# Reading a two-helix binder against RsmD

The target is 16S rRNA (guanine(966)-N(2))-methyltransferase, or RsmD, from Eubacteriales, an enzyme that methylates a guanine in the small ribosomal subunit's RNA. The binder is a 71-residue minibinder.

Target sequence: MRIIAGEKRGLKLAAKDGAETRPTLDRVKEALFGRLQFEISGKCVLDLFAGSGALGLEALSRGAQEAVLVDCDEQAGEIIKKNIAAAGMQRRAQFIKNDFRNALKLFQNSRKFDIVLIDPPYRSSDFYETALNGLVEYGLLAEHAAVVAESDRPIEFFTENLVLEKQKKYGKVYLTFFRWRGKQ

Starting binder sequence: MTAEELEAIMALIEQTYEEVFDFLMDQMEEVDEDGDDDEELEELEEILHEMQKVFNAAMKAAEEALEKALQ

In silico complex, binder last:
């Protein structure tokens, strides 16, 4: 697993060994961040199921101002801290060890995000709807925010102001891009 | 140039980028499915990254022009 573009292009990242979490493929990261090409610089990013931190750190490498990396797993937390240090991003990356539901509540009325990345374990199909509803309910989306879900199946989610813009398959992975159309 | 014209140019840059980006991503998917041409895949990745640099520069130039037009 490596950072594929930006300031830290080529940096290898440590990953958790295990069958429960899939590392994001380089091509999937390119598909995700290439589609967000003009939206990343200077932005605040939430990586809600960070794993190794690969997505959040890629966003920082491509010019995001800050990234908040959430994971509830102890081993993932140690890997995320190692990768933040290896990338020299201690001032721009914040790791929060918590369940994603609790993290979303903690952000309520204190944080808004321009880009939110949702890549839960694939067996956790109910986590997508819970995360998307929480982002809307707790008011965590900045004006014109992008929300991107990575999944092994197509995702359908319908709300008044979080609009599906694109869903596309890359290998065995689906990327689903939502746009926040509501007011801050 | 007017702010309205500059905003239209920025939209065109973005639309064109998306078309080129999708084409290159589709090409990389085809090469990868064929399974064994790492050199071709690396070439496509480098073309994609160079294309992204060109479109970033174009977008920055348009954004700077728009800022001046709005002063």
């Amino acid at each position: 697993m490596r950072i594929i573009a930006g300031e830290k292009r080529g940096l290898k990242l440590a990953a958790k060994d295990g069958a429960e979490t899939r590392p994001t493929l380089d091509r999937v990261k390119e598909a995700l961040f290439g589609r967000l090409q003009f939206e990343i610089s200077g932005k605040c990013v939430l990586d809600l199921f960070a794993g190794s931190g690969a997505l959040g750190l890629e966003a920082l490498s491509r010019g995001a101002q800050e990234a908040v990396l959430v994971d509830c797993d102890e081993q993932a937390g140690e890997i995320i801290k190692k990768n933040i240090a290896a990338a020299g991003m201690q001032r721009r990356a914040q790791f929060i060890k918590n369940d994603f539901r609790n993290a979303l509540k903690l952000f309520q009325n204190s944080r808004k995000f321009d880009i939110v990345l949702i890549d839960p374990p694939y067996r956790s199909s109910d986590f997508y709807e819970t995360a998307l509803n929480g982002l809307v309910e707790y008011g965590l989306l900045a004006e014109h925010a992008a929300v991107v879900a990575e999944s092994d199946r197509p995702i359908e989610f319908f709300t008044e102001n979080l609009v599906l813009e694109k869903q596309k398959k890359y290998g065995k992975v689906y990327l689903t891009f939502f746009r926040w159309r509501g007011k801050q | 140039m007017t702010a309205e014209e500059l905003e239209a140019i920025m939209a065109l840059i973005e639309q064109t980028y998306e078309e080129v980006f999708d084409f290159l991503m589709d090409q990389m998917e085809e090469v990868d499915e064929d399974g064994d041409d790492d050199e071709e895949l690396e070439e496509l990745e480098e073309i994609l990254h160079e294309m992204q640099k060109v479109f970033n520069a174009a977008m920055k130039a348009a954004e700077e022009a728009l800022e001046k037009a709005l002063q």

The site combines helix residues (P23, T24, D26, R27, E30, A31, G34, R35, R62), strand residues (R2, K168, Y170) and loop residues (I4, A5, R9, Q37, F38). It is a mixed surface: several positive side chains, two acids in D26 and E30, and greasy patches such as F38.

Two binder helices cover it. In helix 1, binder Y17 and F21 pack around target G34, while D22, D26, E29 and D32 pair with positive residues. In helix 2, binder E46 and H49 meet target R9, Q52 and N56 meet Q37, and M59 rests on F38.

Every effect described here comes from computationally predicted structures scored at the binding interface; nothing was measured. Each variant is compared with the template, the best design so far.

## The F38 end and the R27 end

Q: I would be grateful to learn whether the M59->W variant is expected to keep, gain or lose binding to the target.

A: Likely to keep it, so M59 stays in the template. Late in helix 2, M59 packs on target F38, and W59 does the same. The likely reason is that both side chains are large and greasy enough to cover that ring.

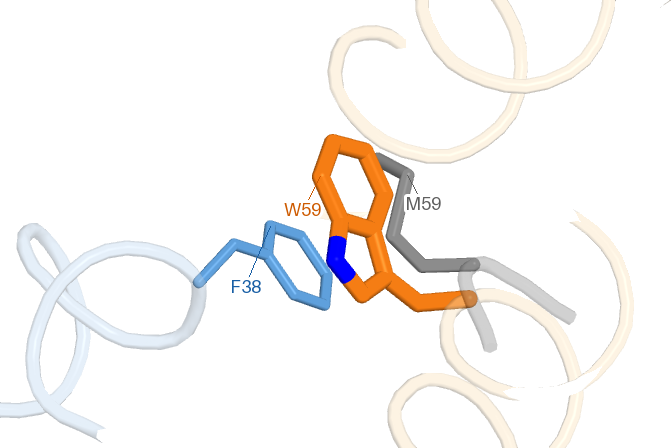
Close-up of M59->W, with the old side chain in gray, the new one in orange and target F38 in blue. Here and below, any dashes link polar atoms that lie close in one sampled model; the description keeps to bonds found in a majority of the models.

Q: If you tried D32->E in the binder, what outcome for binding would you anticipate?

A: Essentially no predicted change, and D32 stays. At the end of helix 1, either acid forms a salt bridge with target R27, though E32 no longer packs on it. Binder E45 also gains a salt bridge with R27, while E29 loses its contacts with target Y170 and G171. The preserved negative charge probably matters most.

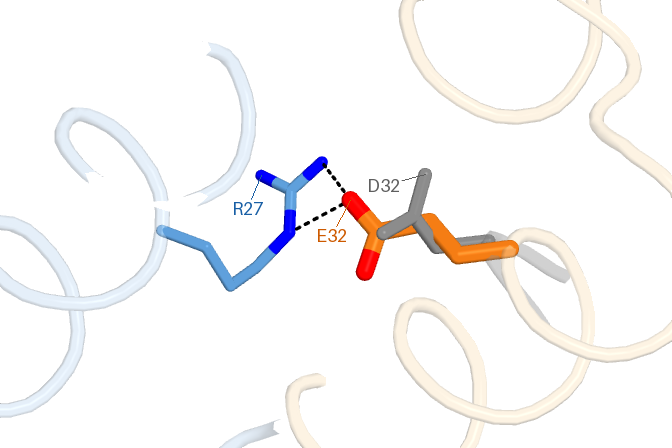
Close-up of D32->E beside target R27.

Q: What's the verdict on M28->F/D32->E/N56->D?

A: Favourable: predicted binding improves, and all three edits enter the template. M28 makes scant contact with target R27, whereas F28 packs on it. E32 keeps both the packing and the salt bridge there, and D56 keeps N56's hydrogen bond to target Q37. Elsewhere, E45 gains a salt bridge with target R2, while D22 and D26 lose theirs with K166 and K168. D32->E alone was neutral, so the gain probably needs one or both of the other edits, perhaps through the larger F28 surface.

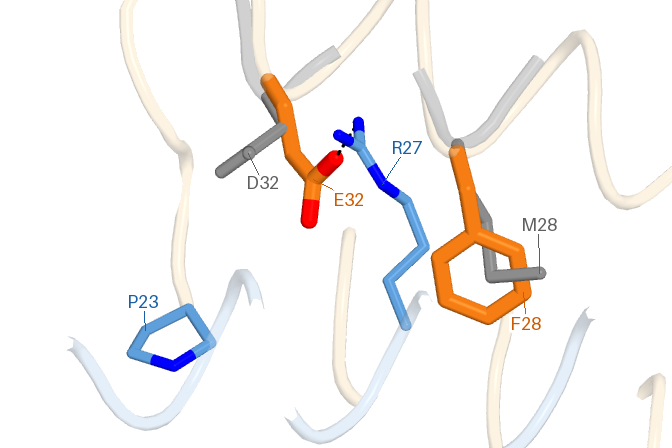
Close-up of M28->F and D32->E, with target P23 and R27.

## The middle of helix 2 and the acid beside R27

Q: Evaluate the effect of Q52->H on the affinity of the binder for the target.

A: Predicted affinity decreases, so Q52 stays. In the template, Q52 hydrogen-bonds to target E30 and Q37 and packs on Q37. H52 keeps the E30 bond and the packing but loses the bond to Q37, which may account for the drop.

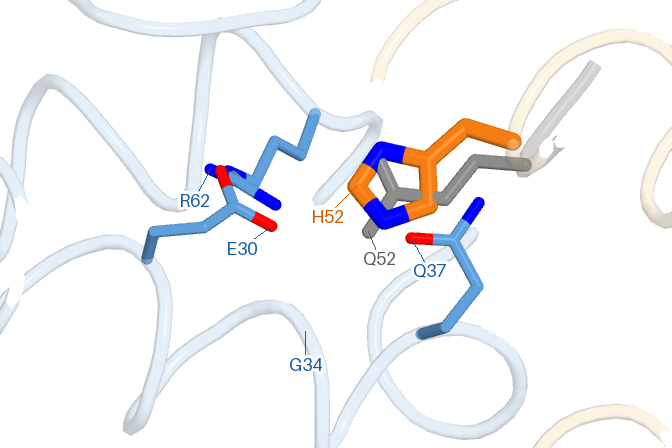
Close-up of Q52->H, with target E30, G34, Q37 and R62.

Q: Hey, E32->R: good idea or bad idea for binding?

A: Bad idea; predicted binding drops, and E32 stays. E32 pairs with target R27, but R32 sets a second positive charge close to it. Repulsion is the likely cause. Other binder acids regain contacts, D22 with target K166 and D26 with K168, without making up the loss.

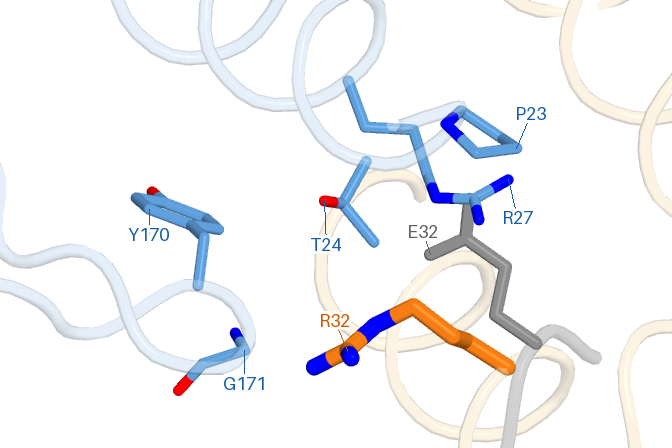
Close-up of E32->R, with target P23, T24, R27, Y170 and G171.

Q: Explain how E45->Q changes binding to the target.

A: It leaves predicted binding as is, and E45 stays. Early in helix 2, E45 has a salt bridge with target R2; Q45 gives that up for a hydrogen bond to target E30. One polar contact seems to offset the other.

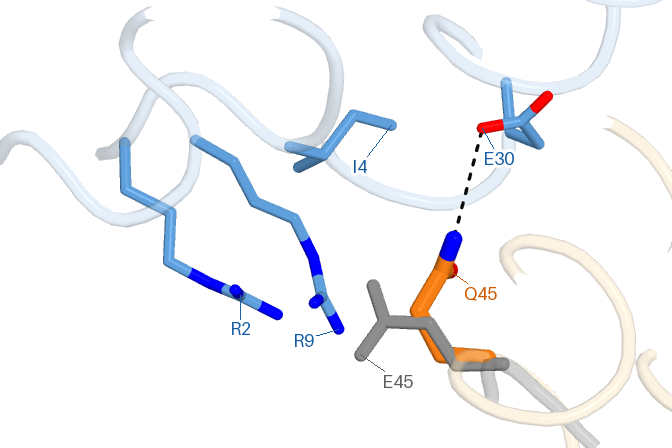
Close-up of E45->Q, with target R2, I4, R9 and E30.

Q: Would the E32->Q/E46->I/F55->R variant be expected to keep, gain or lose binding?

A: Likely to lose it, by a large margin, so the template is unchanged. The model no longer settles on a reliable placement, so the new contacts can't be read. What is at stake is clear: E32's salt bridge with target R27, E46's with target R9, and F55's packing on target F38. Two lost charges and a charged residue in a greasy spot could each hurt, but the edits can't be separated.

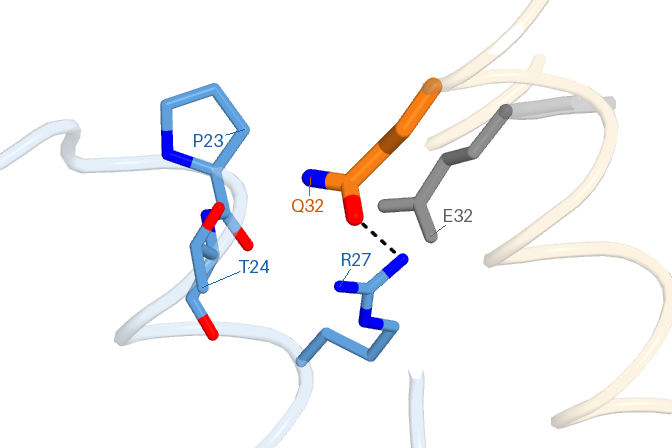
Close-up of E32->Q, with target P23, T24 and R27.

## Across both helices, from G34 to R9

Q: With Y17->S/D22->H/F55->W in the binder, what outcome would you anticipate?

A: A steep predicted decline, and none of the edits is kept. Y17 packs on target G34, Q37 and F38 and hydrogen-bonds to G34's backbone; D22 has a salt bridge with target R35; F55 packs on F38. The variant has no dependable predicted pose. Serine is far smaller than tyrosine, and histidine lacks aspartate's negative charge, so both are suspects, but the blame can't be divided.

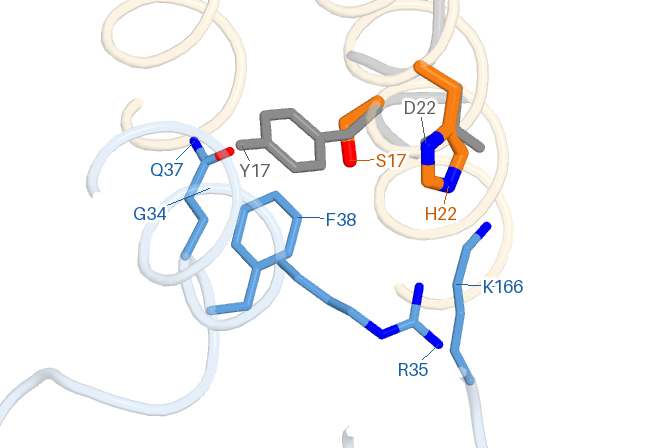
Close-up of Y17->S and D22->H, with target G34, R35, Q37, F38 and K166.

Q: What's the verdict on M59->Y?

A: Neutral. Predicted binding is unchanged, and M59 stays. Y59 packs on target F38 as M59 does, so this spot again appears to accept a bulky side chain of either kind.

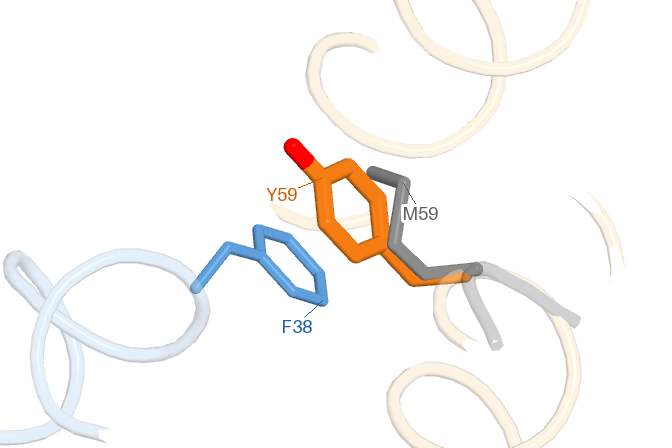
Close-up of M59->Y against target F38.

Q: Evaluate the effect of E32->V/E45->Q/H49->F on the binder's affinity.

A: Predicted affinity decreases, and the template stands. V32 still packs on target R27 but has no charge to pair with it. Q45 swaps the R2 salt bridge for a hydrogen bond to target E30, and F49 packs on target R9 without H49's hydrogen bond. E29 gains a salt bridge with R27, which isn't enough. Since E45->Q alone was neutral, the lost polar contacts at 32 and 49 are likelier causes, though they aren't isolated.

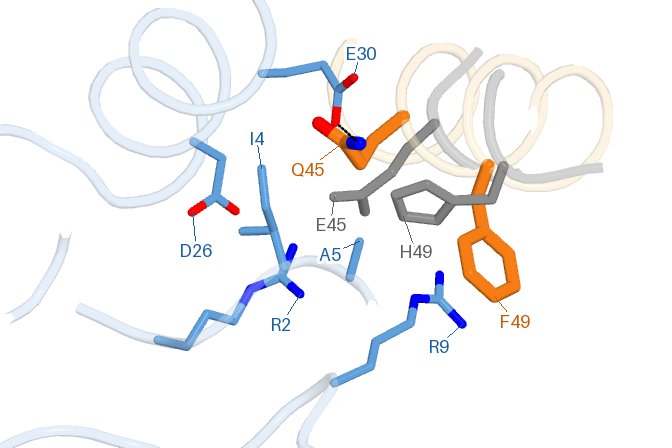
Close-up of E45->Q and H49->F, with target R2, I4, A5, R9, D26 and E30.

Q: F21->Y: good idea or bad idea?

A: Bad idea; predicted binding falls sharply, and F21 stays. In mid-helix 1, F21 packs on target E30, A31, G34 and R35. Y21 loses the E30 packing, yet its side chain gains hydrogen bonds to the backbone of E30 and A31. A polar hydroxyl may suit this packed spot poorly, but the contacts alone don't explain so large a drop.

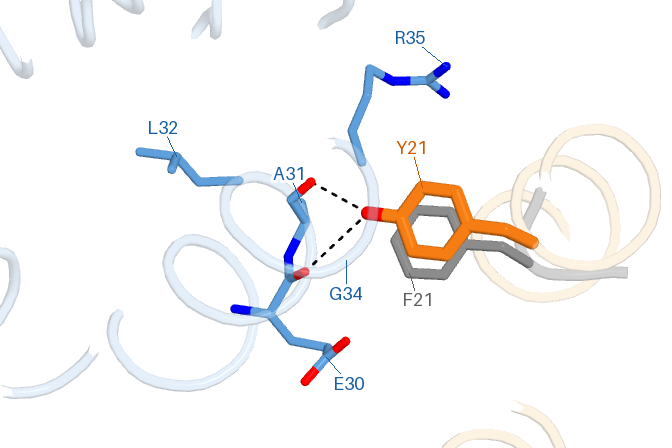
Close-up of F21->Y, with target E30, A31, L32, G34 and R35.

Q: How does H49->Y change binding?

A: It leaves predicted binding about where it was, so H49 stays. H49 packs on target R9 and hydrogen-bonds to it. Y49 loses that bond but packs on both A5 and R9, and the wider packing probably compensates.

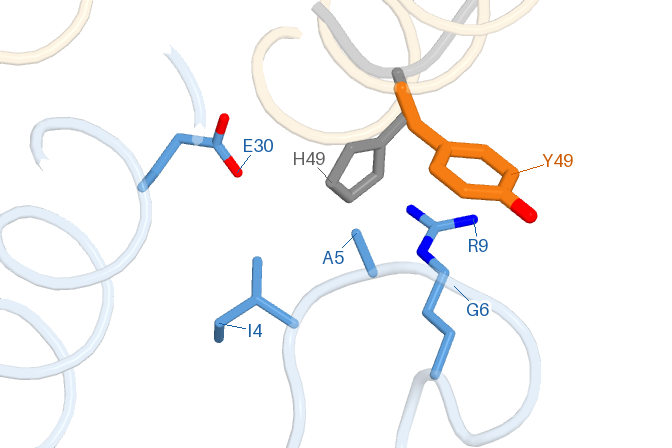
Close-up of H49->Y, with target I4, A5, G6, R9 and E30.

## From the core of helix 1 to the E30 corner

Q: I'd like to learn whether D22->I/M25->E/F28->W should keep, gain or lose binding.

A: Likely to lose it, and heavily; the template is unchanged. D22 pairs with target R35, M25 packs on R27, A31 and Y170, and F28 packs on R27. With the edits, no trustworthy pose emerges. Losing a charge at 22 and placing one at greasy position 25 are plausible problems, but the three edits can't be told apart.

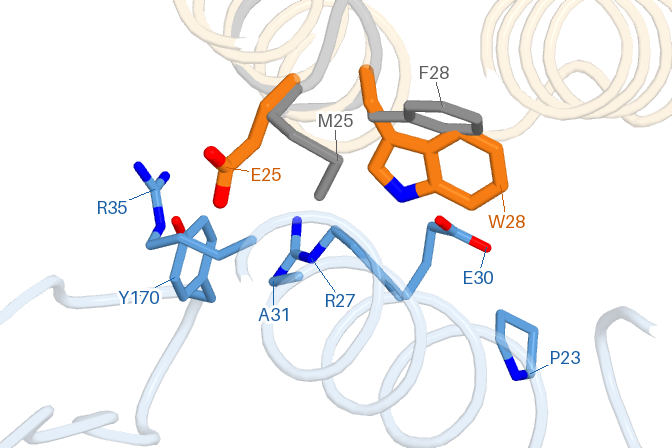
Close-up of M25->E and F28->W, laid onto the earlier design's pose, with target P23, R27, E30, A31, R35 and Y170.

Q: If you tried E45->H, what outcome would you anticipate?

A: A predicted improvement, and H45 joins the template. E45's salt bridge with target R2 goes, but binder E42 picks up R2 instead. H45 packs on target D26 and E30 and hydrogen-bonds to E30. Nearby, M25 now packs on E30 and H49 on A5, while Q52 loses its bond to E30. Q45 also reached E30 without a gain, so the ring's added packing is the likelier benefit.

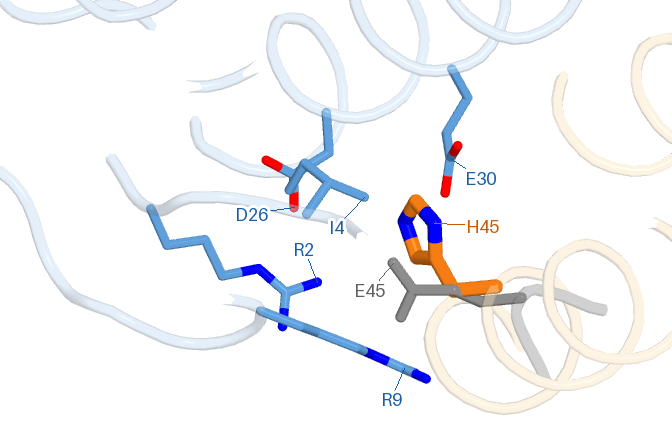
Close-up of E45->H, with target R2, I4, R9, D26 and E30.

Q: What's the verdict on D22->Q/E29->L/E32->Q?

A: Unfavourable, with much weaker predicted binding; nothing is carried forward. Q22 trades its salt bridge with target R35 for a hydrogen bond to K166, L29 moves from packing on R27 to packing on Y170, and Q32 holds no steady contact. Binder D26 gains a salt bridge with K168. Removing three negative charges near so many positive ones is the probable cause, with no single edit to blame.

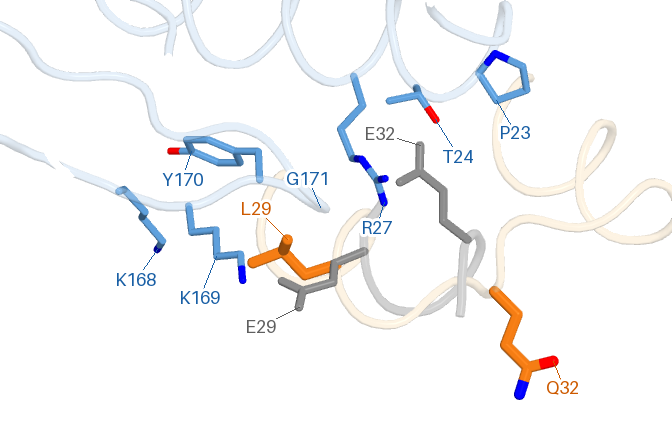
Close-up of E29->L and E32->Q, with target P23, T24, R27, K168, K169, Y170 and G171.

Q: Evaluate the effect of H49->Y on affinity, now that the template carries H45.

A: No discernible effect on predicted affinity, and H49 stays. H49 now packs on target I4, A5, R9 and E30 and hydrogen-bonds to R9 and E30. Y49 keeps only the packing on A5 and R9. The contact list shrinks, so it doesn't explain why the prediction holds steady.

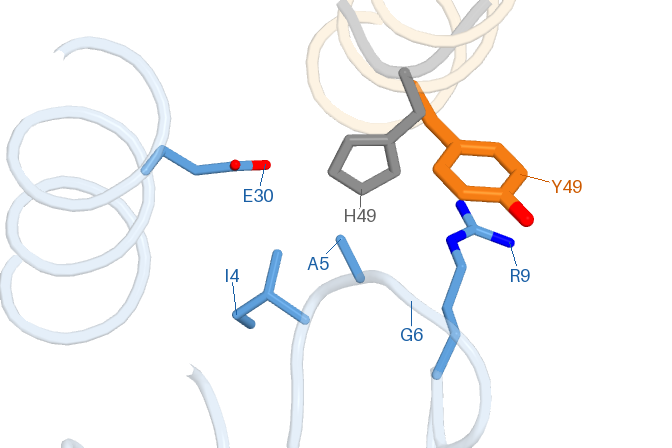
Close-up of H49->Y in the H45 template, with target I4, A5, G6, R9 and E30.

Q: And H45->D: good or bad for binding?

A: Bad; predicted binding drops, and H45 stays. D45 gains a salt bridge with target R9 but loses the packing on D26 and E30 and the bond to E30. E42's salt bridge with R2 goes too. An acid facing two target acids is a likely handicap.

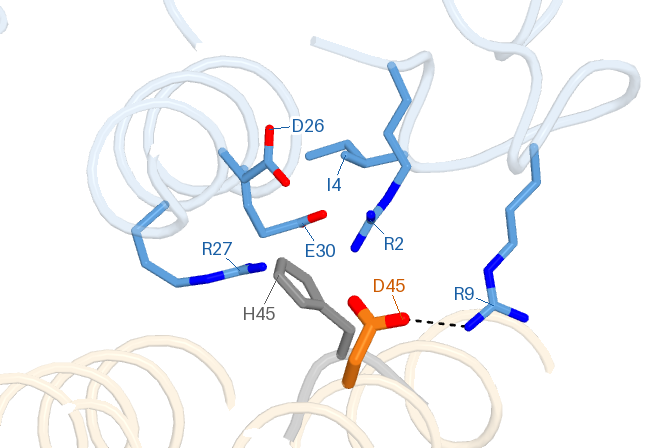
Close-up of H45->D, with target R2, I4, R9, D26, R27 and E30.

## What this target wants from a binder

The best design overall is the last template, which differs from the start by M28->F, D32->E, E45->H and N56->D. It is predicted to bind better than the starting design.

Final binder sequence: MTAEELEAIMALIEQTYEEVFDFLMDQFEEVEEDGDDDEELEELHEILHEMQKVFDAAMKAAEEALEKALQ

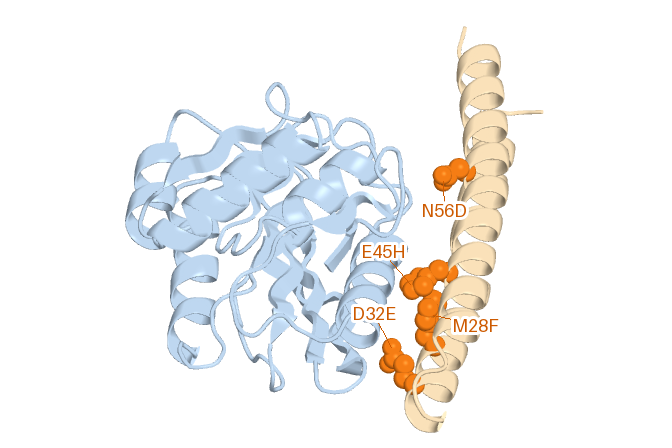
The whole final complex, with the target in pale blue, the binder in pale orange and the side chains that differ from the start as orange spheres.

The predictions favor a greasy core flanked by well-placed charge. On helix 1, position 21 wants phenylalanine; even tyrosine is costly there. Position 32 wants an acid beside target R27: aspartate and glutamate look equivalent, while arginine is worse. Y17, D22 and M25 probably matter too, but they were changed only in combinations that failed. F28 arrived in a combination that helped, so its own share is unproven.

On helix 2, position 45 favors histidine, which can pack against target D26 and E30. Glutamate and glutamine look alike and less favorable, and aspartate falls short of histidine. Position 52 favors glutamine, which reaches target Q37. Position 49 accepts histidine or tyrosine, and position 59 takes methionine, tryptophan or tyrosine against target F38. F55 also packs on F38 and is best left alone, though its replacements were never tested singly.

What to avoid, on these predictions, is positive charge beside R27, an acid at position 45 facing D26 and E30, a polar group at position 21, and stripping several acids from helix 1 at once.